User: How can a small binder cover a nonpolar patch while also satisfying the charged groups around it? The site is on the C-terminal domain of glutathione S-transferase U28 from Arabidopsis thaliana.

Target sequence: DPQSRATARFWADYADKTISFEGGRKIWGNKKGEEQEKGKKEFLESLKVLEAELGDKSYFGGETFGYVDITLVPFYSWFYALEKCGDFSVEAECPKIVAWGKRCVERNSVAATLPESEKVYQQVLKL

Starting minibinder, 65 residues: SNEFIEEIFKMVLSSLREDPGLTREEKIEIIERVAVNFYGPERVEEVRELVKNLLPEEYEEALNQ

The predicted pose of the binder on its target:
Amino acid sequence: DPQSRATARFWADYADKTISFEGGRKIWGNKKGEEQEKGKKEFLESLKVLEAELGDKSYFGGETFGYVDITLVPFYSWFYALEKCGDFSVEAECPKIVAWGKRCVERNSVAATLPESEKVYQQVLKL
Amino acid sequence: SNEFIEEIFKMVLSSLREDPGLTREEKIEIIERVAVNFYGPERVEEVRELVKNLLPEEYEEALNQ
């Protein structure tokens, strides 16, 4: 319905502005230090806002995997690389987001195509 | 600068194919949004063409059901 579609686009827009490739680049693209810590803080603050929106729902779409989930699931495949580069734990900070990601990867459409976390990390190291 | 296009869009296109509740318009929006998020708004059309060339069967299956 129109309200559900508007809500989905709002949260996709929020995520676009906060946990994009450029947001991650602040972590993997900086040495340990002040700039990297700022990038980690900004990333985690944004992810905590998304975690609050997820709440106790199975997916951002509620009971069904939908628009926002598909938009965000590619970023889940990058969490391992960010954690390795920034020496932090997304699960420690945002456990519901990690639980959401695990639910998403149990889906055939995601599981069959999800790049291996270590491979993503190795490619990030080449950047 | 084109790192991960194939990996990212394999996941996206597979998800779009499996979720019948999305309209064709919504699927196109998601593809464009992911392209903007990873490569910037100025490269959206370039990235869509690369995805079509790298993953032609996946693209067709996701959008032309």
């Amino acid at each position: 319905d129109p309200q559900s579609r508007a809500t989905a686009r709002f949260w996709a827009d929020y995520a676009d502005k906060t946990i994009s490739f450029e947001g991650g680049r602040k972590i993997w693209g900086n040495k340990k230090g002040e700039e990297q810590e700022k990038g980690k803080k900004e990333f985690l603050e944004s992810l905590k806002v998304l975690e609050a929106e997820l709440g106790d729902k199975s997916y951002f779409g509620g009971e069904t995997f939908g628009y926002v989930d598909i938009t965000l699931v590619p970023f889940y495949s990058w969490f391992y690389a960010l954690e390795k580069c920034g020496d932090f734990s997304v699960e420690a900070e945002c456990p519901k987001i990690v639980a959401w990601g695990k639910r998403c990867v149990e889906r055939n459409s995601v599981a069959a195509t999800l790049p291996e976390s270590e491979k993503v990390y190795q490619q990030v190291l080449k950047l | 600068s084109n790192e991960f296009i194939e990996e990212i869009f394999k996941m996206v296109l597979s998800s779009l194919r499996e979720d019948p509740g999305l309209t064709r318009e919504e699927k196109i929006e998601i593809i464009e949004r992911v392209a903007v998020n990873f490569y910037g708004p100025e490269r959206v059309e370039e990235v869509r063409e690369l995805v079509k060339n790298l993953l032609p069967e996946e693209y067709e299956e996701a959008l032309n059901q």

Expert: It has to match both shape and charge, here mainly with its first two helices. All structures and outcomes are computed, not measured, and each effect reflects how a structure prediction rates the interface.

User: What does E29L+R33V do to the starting binder?

Expert: Predicted affinity decreases sharply. In helix 2, E29 forms a salt bridge with target R9, R33 pairs with target D13 and D16, and both hydrogen-bond to target Y67. Leucine and valine side chains can do none of this, which may explain why the mutant cannot be placed reliably.

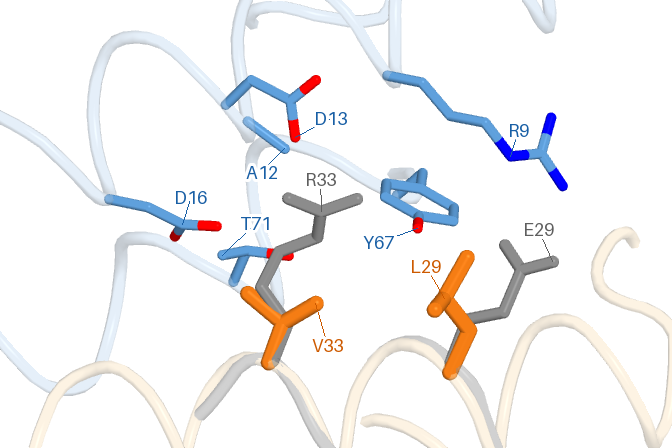
E29L+R33V overlaid on the earlier pose, with old side chains gray, new ones orange, and target residues including R9, D13, D16 and Y67 blue. These views use one predicted model apiece and draw its polar contacts as dashes; only those that persist from model to model count as bonds in the text.

User: And V12L+R33W?

Expert: This mutant underperforms badly in silico, and its pose is uncertain. V12 in helix 1 only grazes target I70 and P74. Tryptophan removes the charge that R33 offers the target's aspartates, a plausible cause, though V12L may contribute.

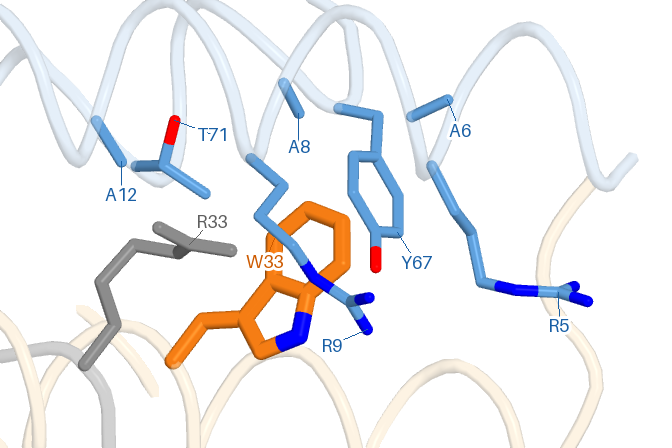
R33W near target R9, A12, Y67 and T71.

User: What about E26S+R33F?

Expert: It is far less likely to bind, by the model. No dependable arrangement emerges. Neither new residue can keep the original salt bridges, from E26 in helix 2 to target R5 and from R33 to target D13 and D16.

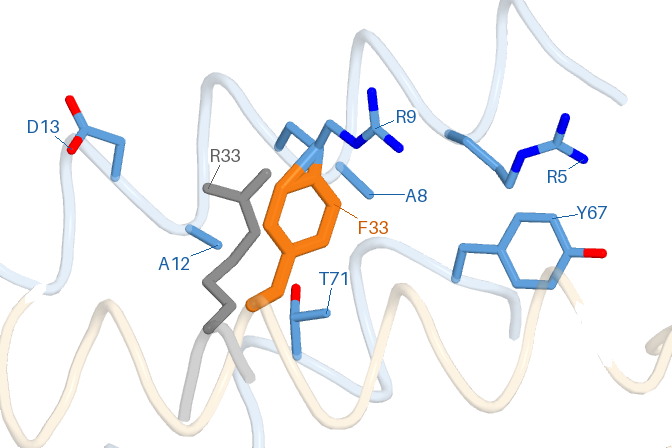
R33F beside target A12, D13 and Y67.

User: How does L16P+L22A fare?

Expert: The calculation strongly disfavors it and leaves its placement unresolved. Originally, L16 in helix 1 rests on target I70, and L22 in the following loop on target Y67. Proline may disturb the helix, while alanine offers less nonpolar surface.

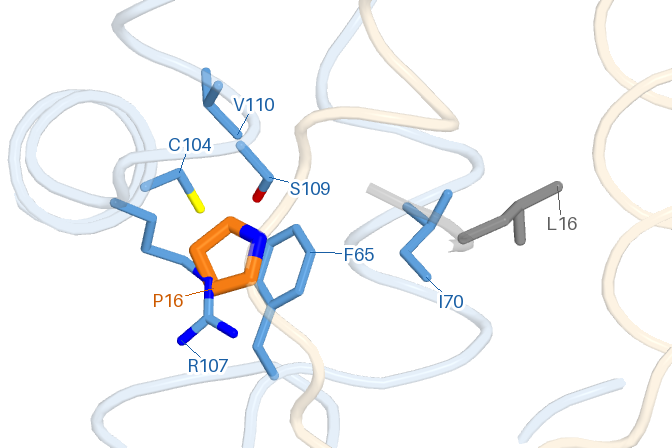
L16P overlaid on the earlier pose, near target F65, I70 and V110.

User: What happens with E7Q+F38M?

Expert: Predicted affinity increases, making this the best design so far. In helix 1, Q7 gives up a salt bridge to target K119 but stays against target P115. In helix 2, M38 covers target P74, F75 and W78, as F38 did. Binder I8 and I30 gain contacts with target P115 and T71, respectively. Flexible methionine may let the helices settle better, but either change could be responsible.

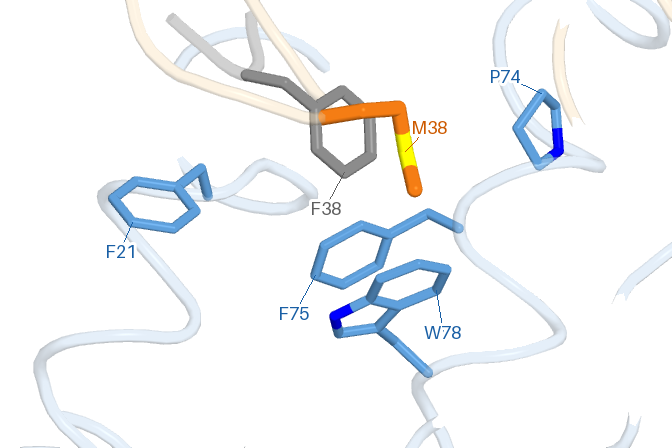
F38M beside target P74, F75 and W78.

User: Building on that, what does I8L+M38F do?

Expert: It gives a much poorer predicted binder. L8 in helix 1 keeps target P74 but loses target P115, while F38 meets the same partners as methionine. Leucine's different branching, the restored ring, or both may spoil the fit.

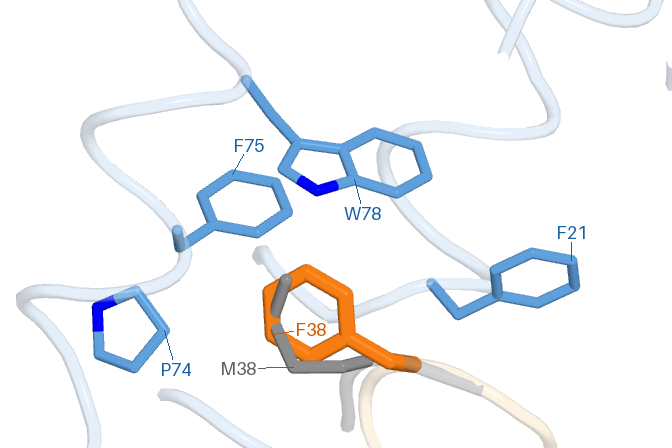
M38F with target P74, F75 and W78.

User: And S14H+E42N?

Expert: Predicted affinity is about the same, so neither change is kept. Serine and histidine alike only brush target S109 from helix 1. N42 removes a loop charge near the similarly charged target E22, with no evident benefit.

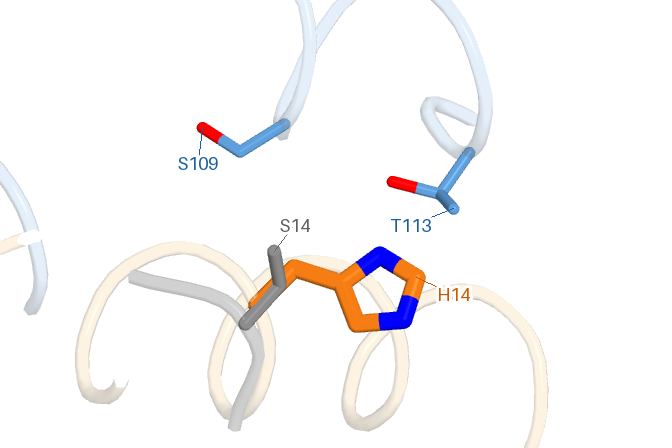
S14H near target S109 and T113.

User: What about S15V+I30V?

Expert: The mutant underperforms in silico. V15 in helix 1 reaches target F65 as well as I70, and V30 in helix 2 retains target Y67, I70 and T71. Binder E26, however, stops leaning on target Y67. The shorter side chain at 30 may fill its space less well, though its effect is not isolated.

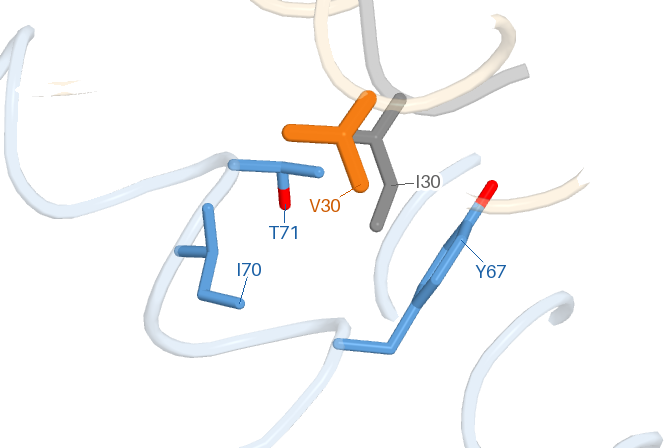
I30V against target Y67, I70 and T71.

User: How does L16A+E26R compare?

Expert: The calculation has no clear preference, and the best design so far stands. A16 nearly loses touch with target I70. R26 forfeits salt bridges to target R5 and R9 and puts a positive charge beside the latter. New contacts, including binder V12 against target I70, may compensate.

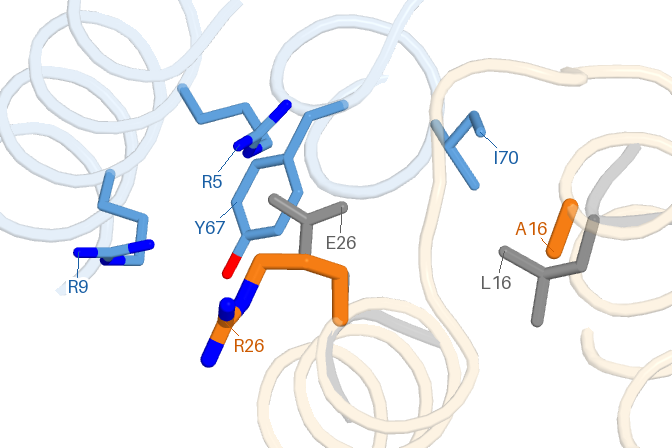
L16A+E26R with target R5, R9, Y67 and I70.

User: What does M11F+P41K do?

Expert: It outperforms the best design so far in silico, and both changes are carried forward. M11 in helix 1 touches target V73, P74 and V110, whereas F11 lies against target F65, V73, V110 and L114. Loop residue 41 goes from skimming target E22 to having no consistent partner. The ring filling a nonpolar hollow is thus the likelier explanation, though the changes are not tested separately.

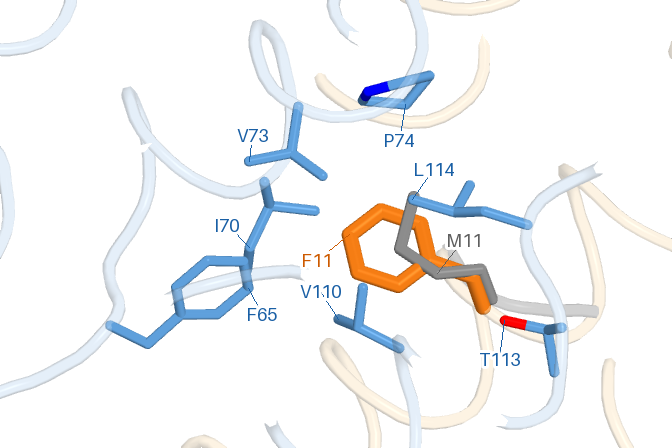
M11F among target F65, V73, V110 and L114.

User: From there, what about Q7L+R33Y?

Expert: Predicted affinity falls steeply. L7 cannot make the hydrogen bond that Q7 now donates to the backbone of target T113. Y33 still touches target D13 and D16 but forms no salt bridges, and binder N37 loses its hydrogen bond to target D16. Packing seems a poor substitute for these polar links.

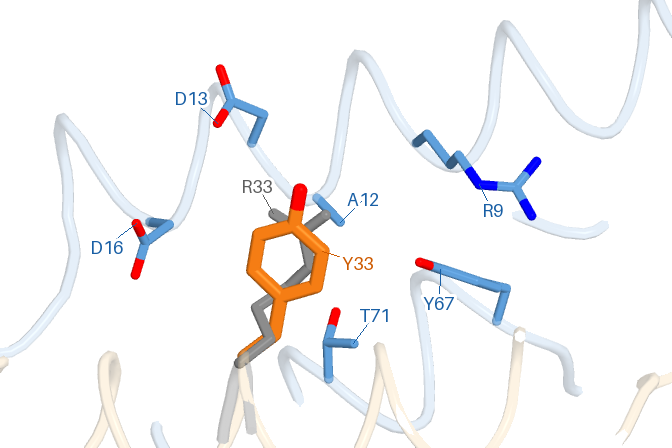
R33Y beside target D13, D16 and Y67.

User: And S14H+M38Y?

Expert: This one is less likely to bind, by the model. H14 reaches target A111, and Y38 keeps methionine's partners while adding a hydrogen bond to target S77. Yet binder I8 loses target W78, and binder R33 packs less against target D16. Since S14H appeared in a neutral mutant earlier, suspicion falls on the bulky tyrosine.

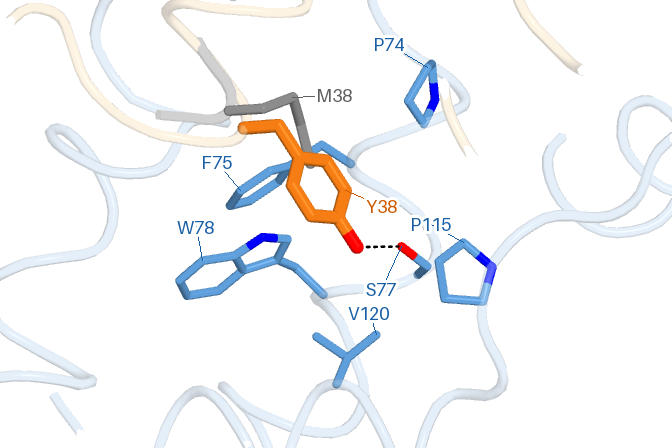
M38Y near target P74, F75, S77 and W78.

User: What comes of E26D+E29N?

Expert: It performs about equally in silico and is not adopted. D26 keeps the salt bridge to target R5, and N29 the hydrogen bond to target Y67. Both positions lose their bridges to target R9, suggesting that those are dispensable.

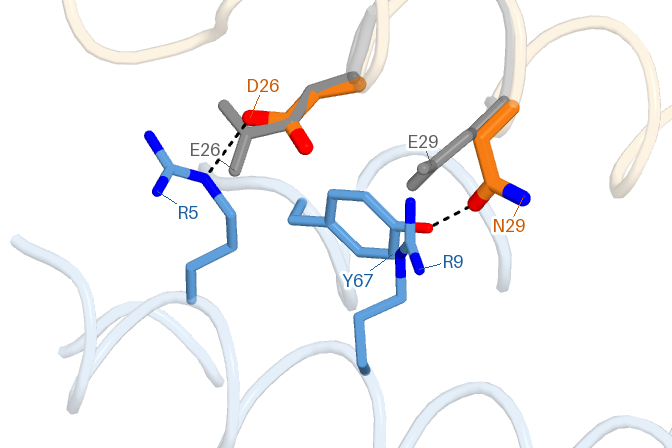
E26D+E29N with target R5, R9 and Y67.

User: How about I8V+E26F?

Expert: It is heavily disfavored by the calculation. V8 holds target P74 and P115 but no longer reaches W78. F26 lies against target R5, R9 and Y67 without salt bridges. E26R also lost those bridges in a neutral mutant, so the shortened residue 8 or the ring's bulk may matter more than charge.

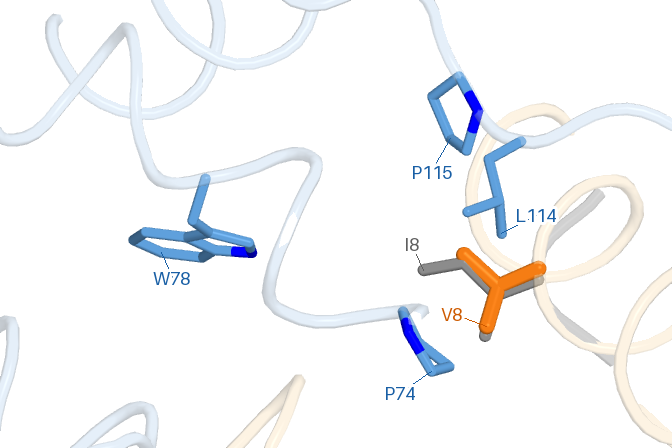
I8V near target P74, W78 and P115.

User: And I30L+Y39G?

Expert: The result is a far poorer predicted binder. L30 keeps target Y67, I70 and T71, while G39 loses a marginal contact with target F21. Binder I8, L16 and V34 lose their respective contacts with target W78, I70 and P74. Glycine may loosen helix 2, or leucine may alter how it sits.

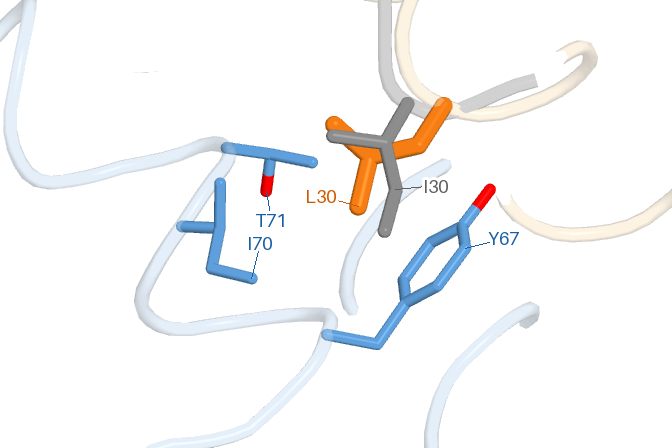
I30L against target Y67, I70 and T71.

User: What does F11I+G40Q do?

Expert: Binding becomes much less likely, by the model. I11 touches target P74, T113 and L114, abandoning F65, V73 and V110, and binder F4 loses target P115, K119 and V120. Isoleucine probably cannot fill the ring's space. Replacing the loop glycine, which only grazed target F21, could also strain the turn.

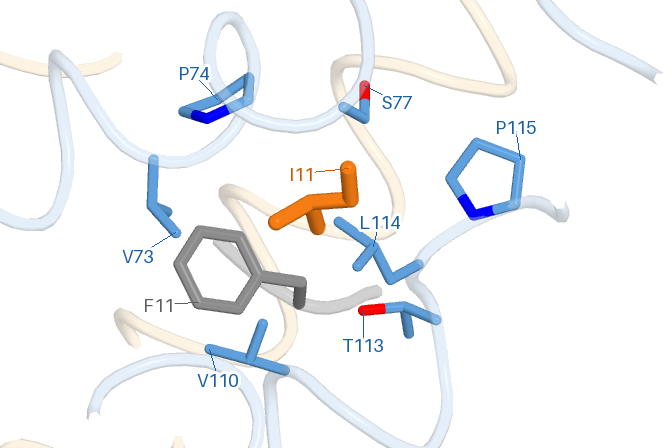
F11I among target V73, P74, T113 and L114.

User: What about F4K+I30V?

Expert: It underperforms by a wide margin in silico. In helix 1, F4 spreads across target P115, K119, V120 and Q123. K4 hydrogen-bonds to the backbone of target K119 but loses P115 and V120, while V30 keeps isoleucine's partners. The drop exceeds that of S15V+I30V, hinting that the ring matters, although the backgrounds differ.

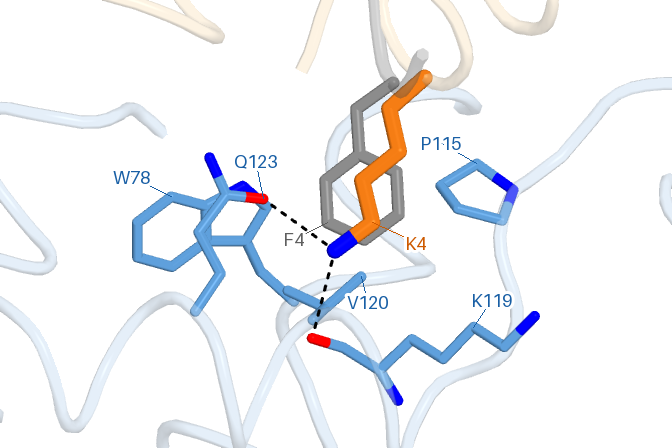
F4K beside target P115, K119, V120 and Q123.

User: And F11V+R33T?

Expert: Predicted affinity decreases greatly, and the binder shifts on the target. V11 loses target F65, V73 and V110. T33 still hydrogen-bonds to target Y67 but has no salt bridges to D13 and D16. Either loss could account for the decline.

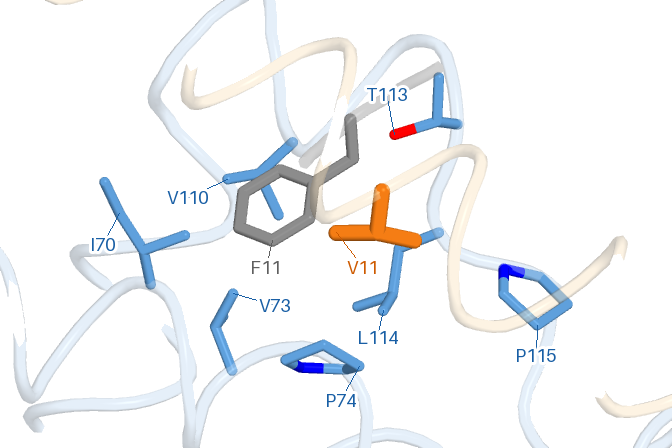
F11V near target V73, P74, V110 and L114.

User: Which design comes out best overall?

Expert: The one carrying E7Q+M11F+F38M+P41K. It is a far better predicted binder than the starting design, with a confidently modelled interface.

Final sequence: SNEFIEQIFKFVLSSLREDPGLTREEKIEIIERVAVNMYGKERVEEVRELVKNLLPEEYEEALNQ

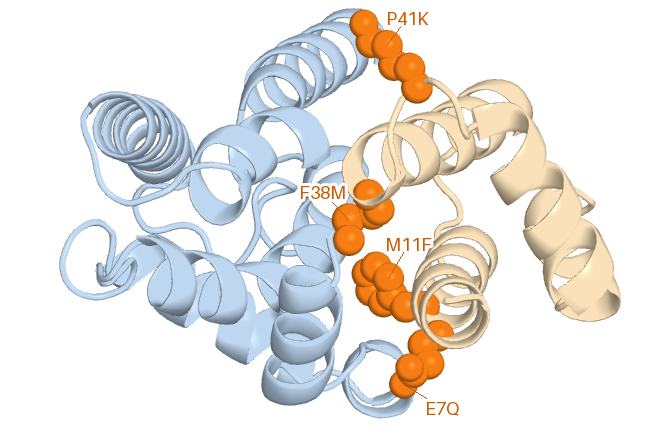
The final complex, with the target pale blue, the binder pale orange, and the side chains from E7Q+M11F+F38M+P41K as orange spheres.

User: So what does this target want from a binder?

Expert: The predictions favor closely fitted nonpolar side chains beside a charged anchor, though the changes come in pairs, so individual roles are inferred. On helix 1, that means aromatic F11 among target F65, V73, V110 and L114, aromatic F4 over target P115 and V120, and isoleucine at 8 against target P74, W78 and P115. Glutamine at 7 adds a hydrogen bond to the target backbone.

On helix 2, they favor isoleucine at 30 against target Y67, I70 and T71, and flexible methionine at 38 over target P74, F75 and W78. Binder R33 supplies the positive charge for target D13 and D16, supported by a hydrogen bond from binder N37.

The calculation argues most consistently against replacing R33, since every mutant lacking it fares far worse. It also discourages smaller branched residues at 11, lysine at 4, reshaping either isoleucine, rings at 38, and proline or glycine substitutions in the helices. Binder positions 14, 26, 29 and 42 appear more tolerant, at least of the polar replacements in the neutral mutants.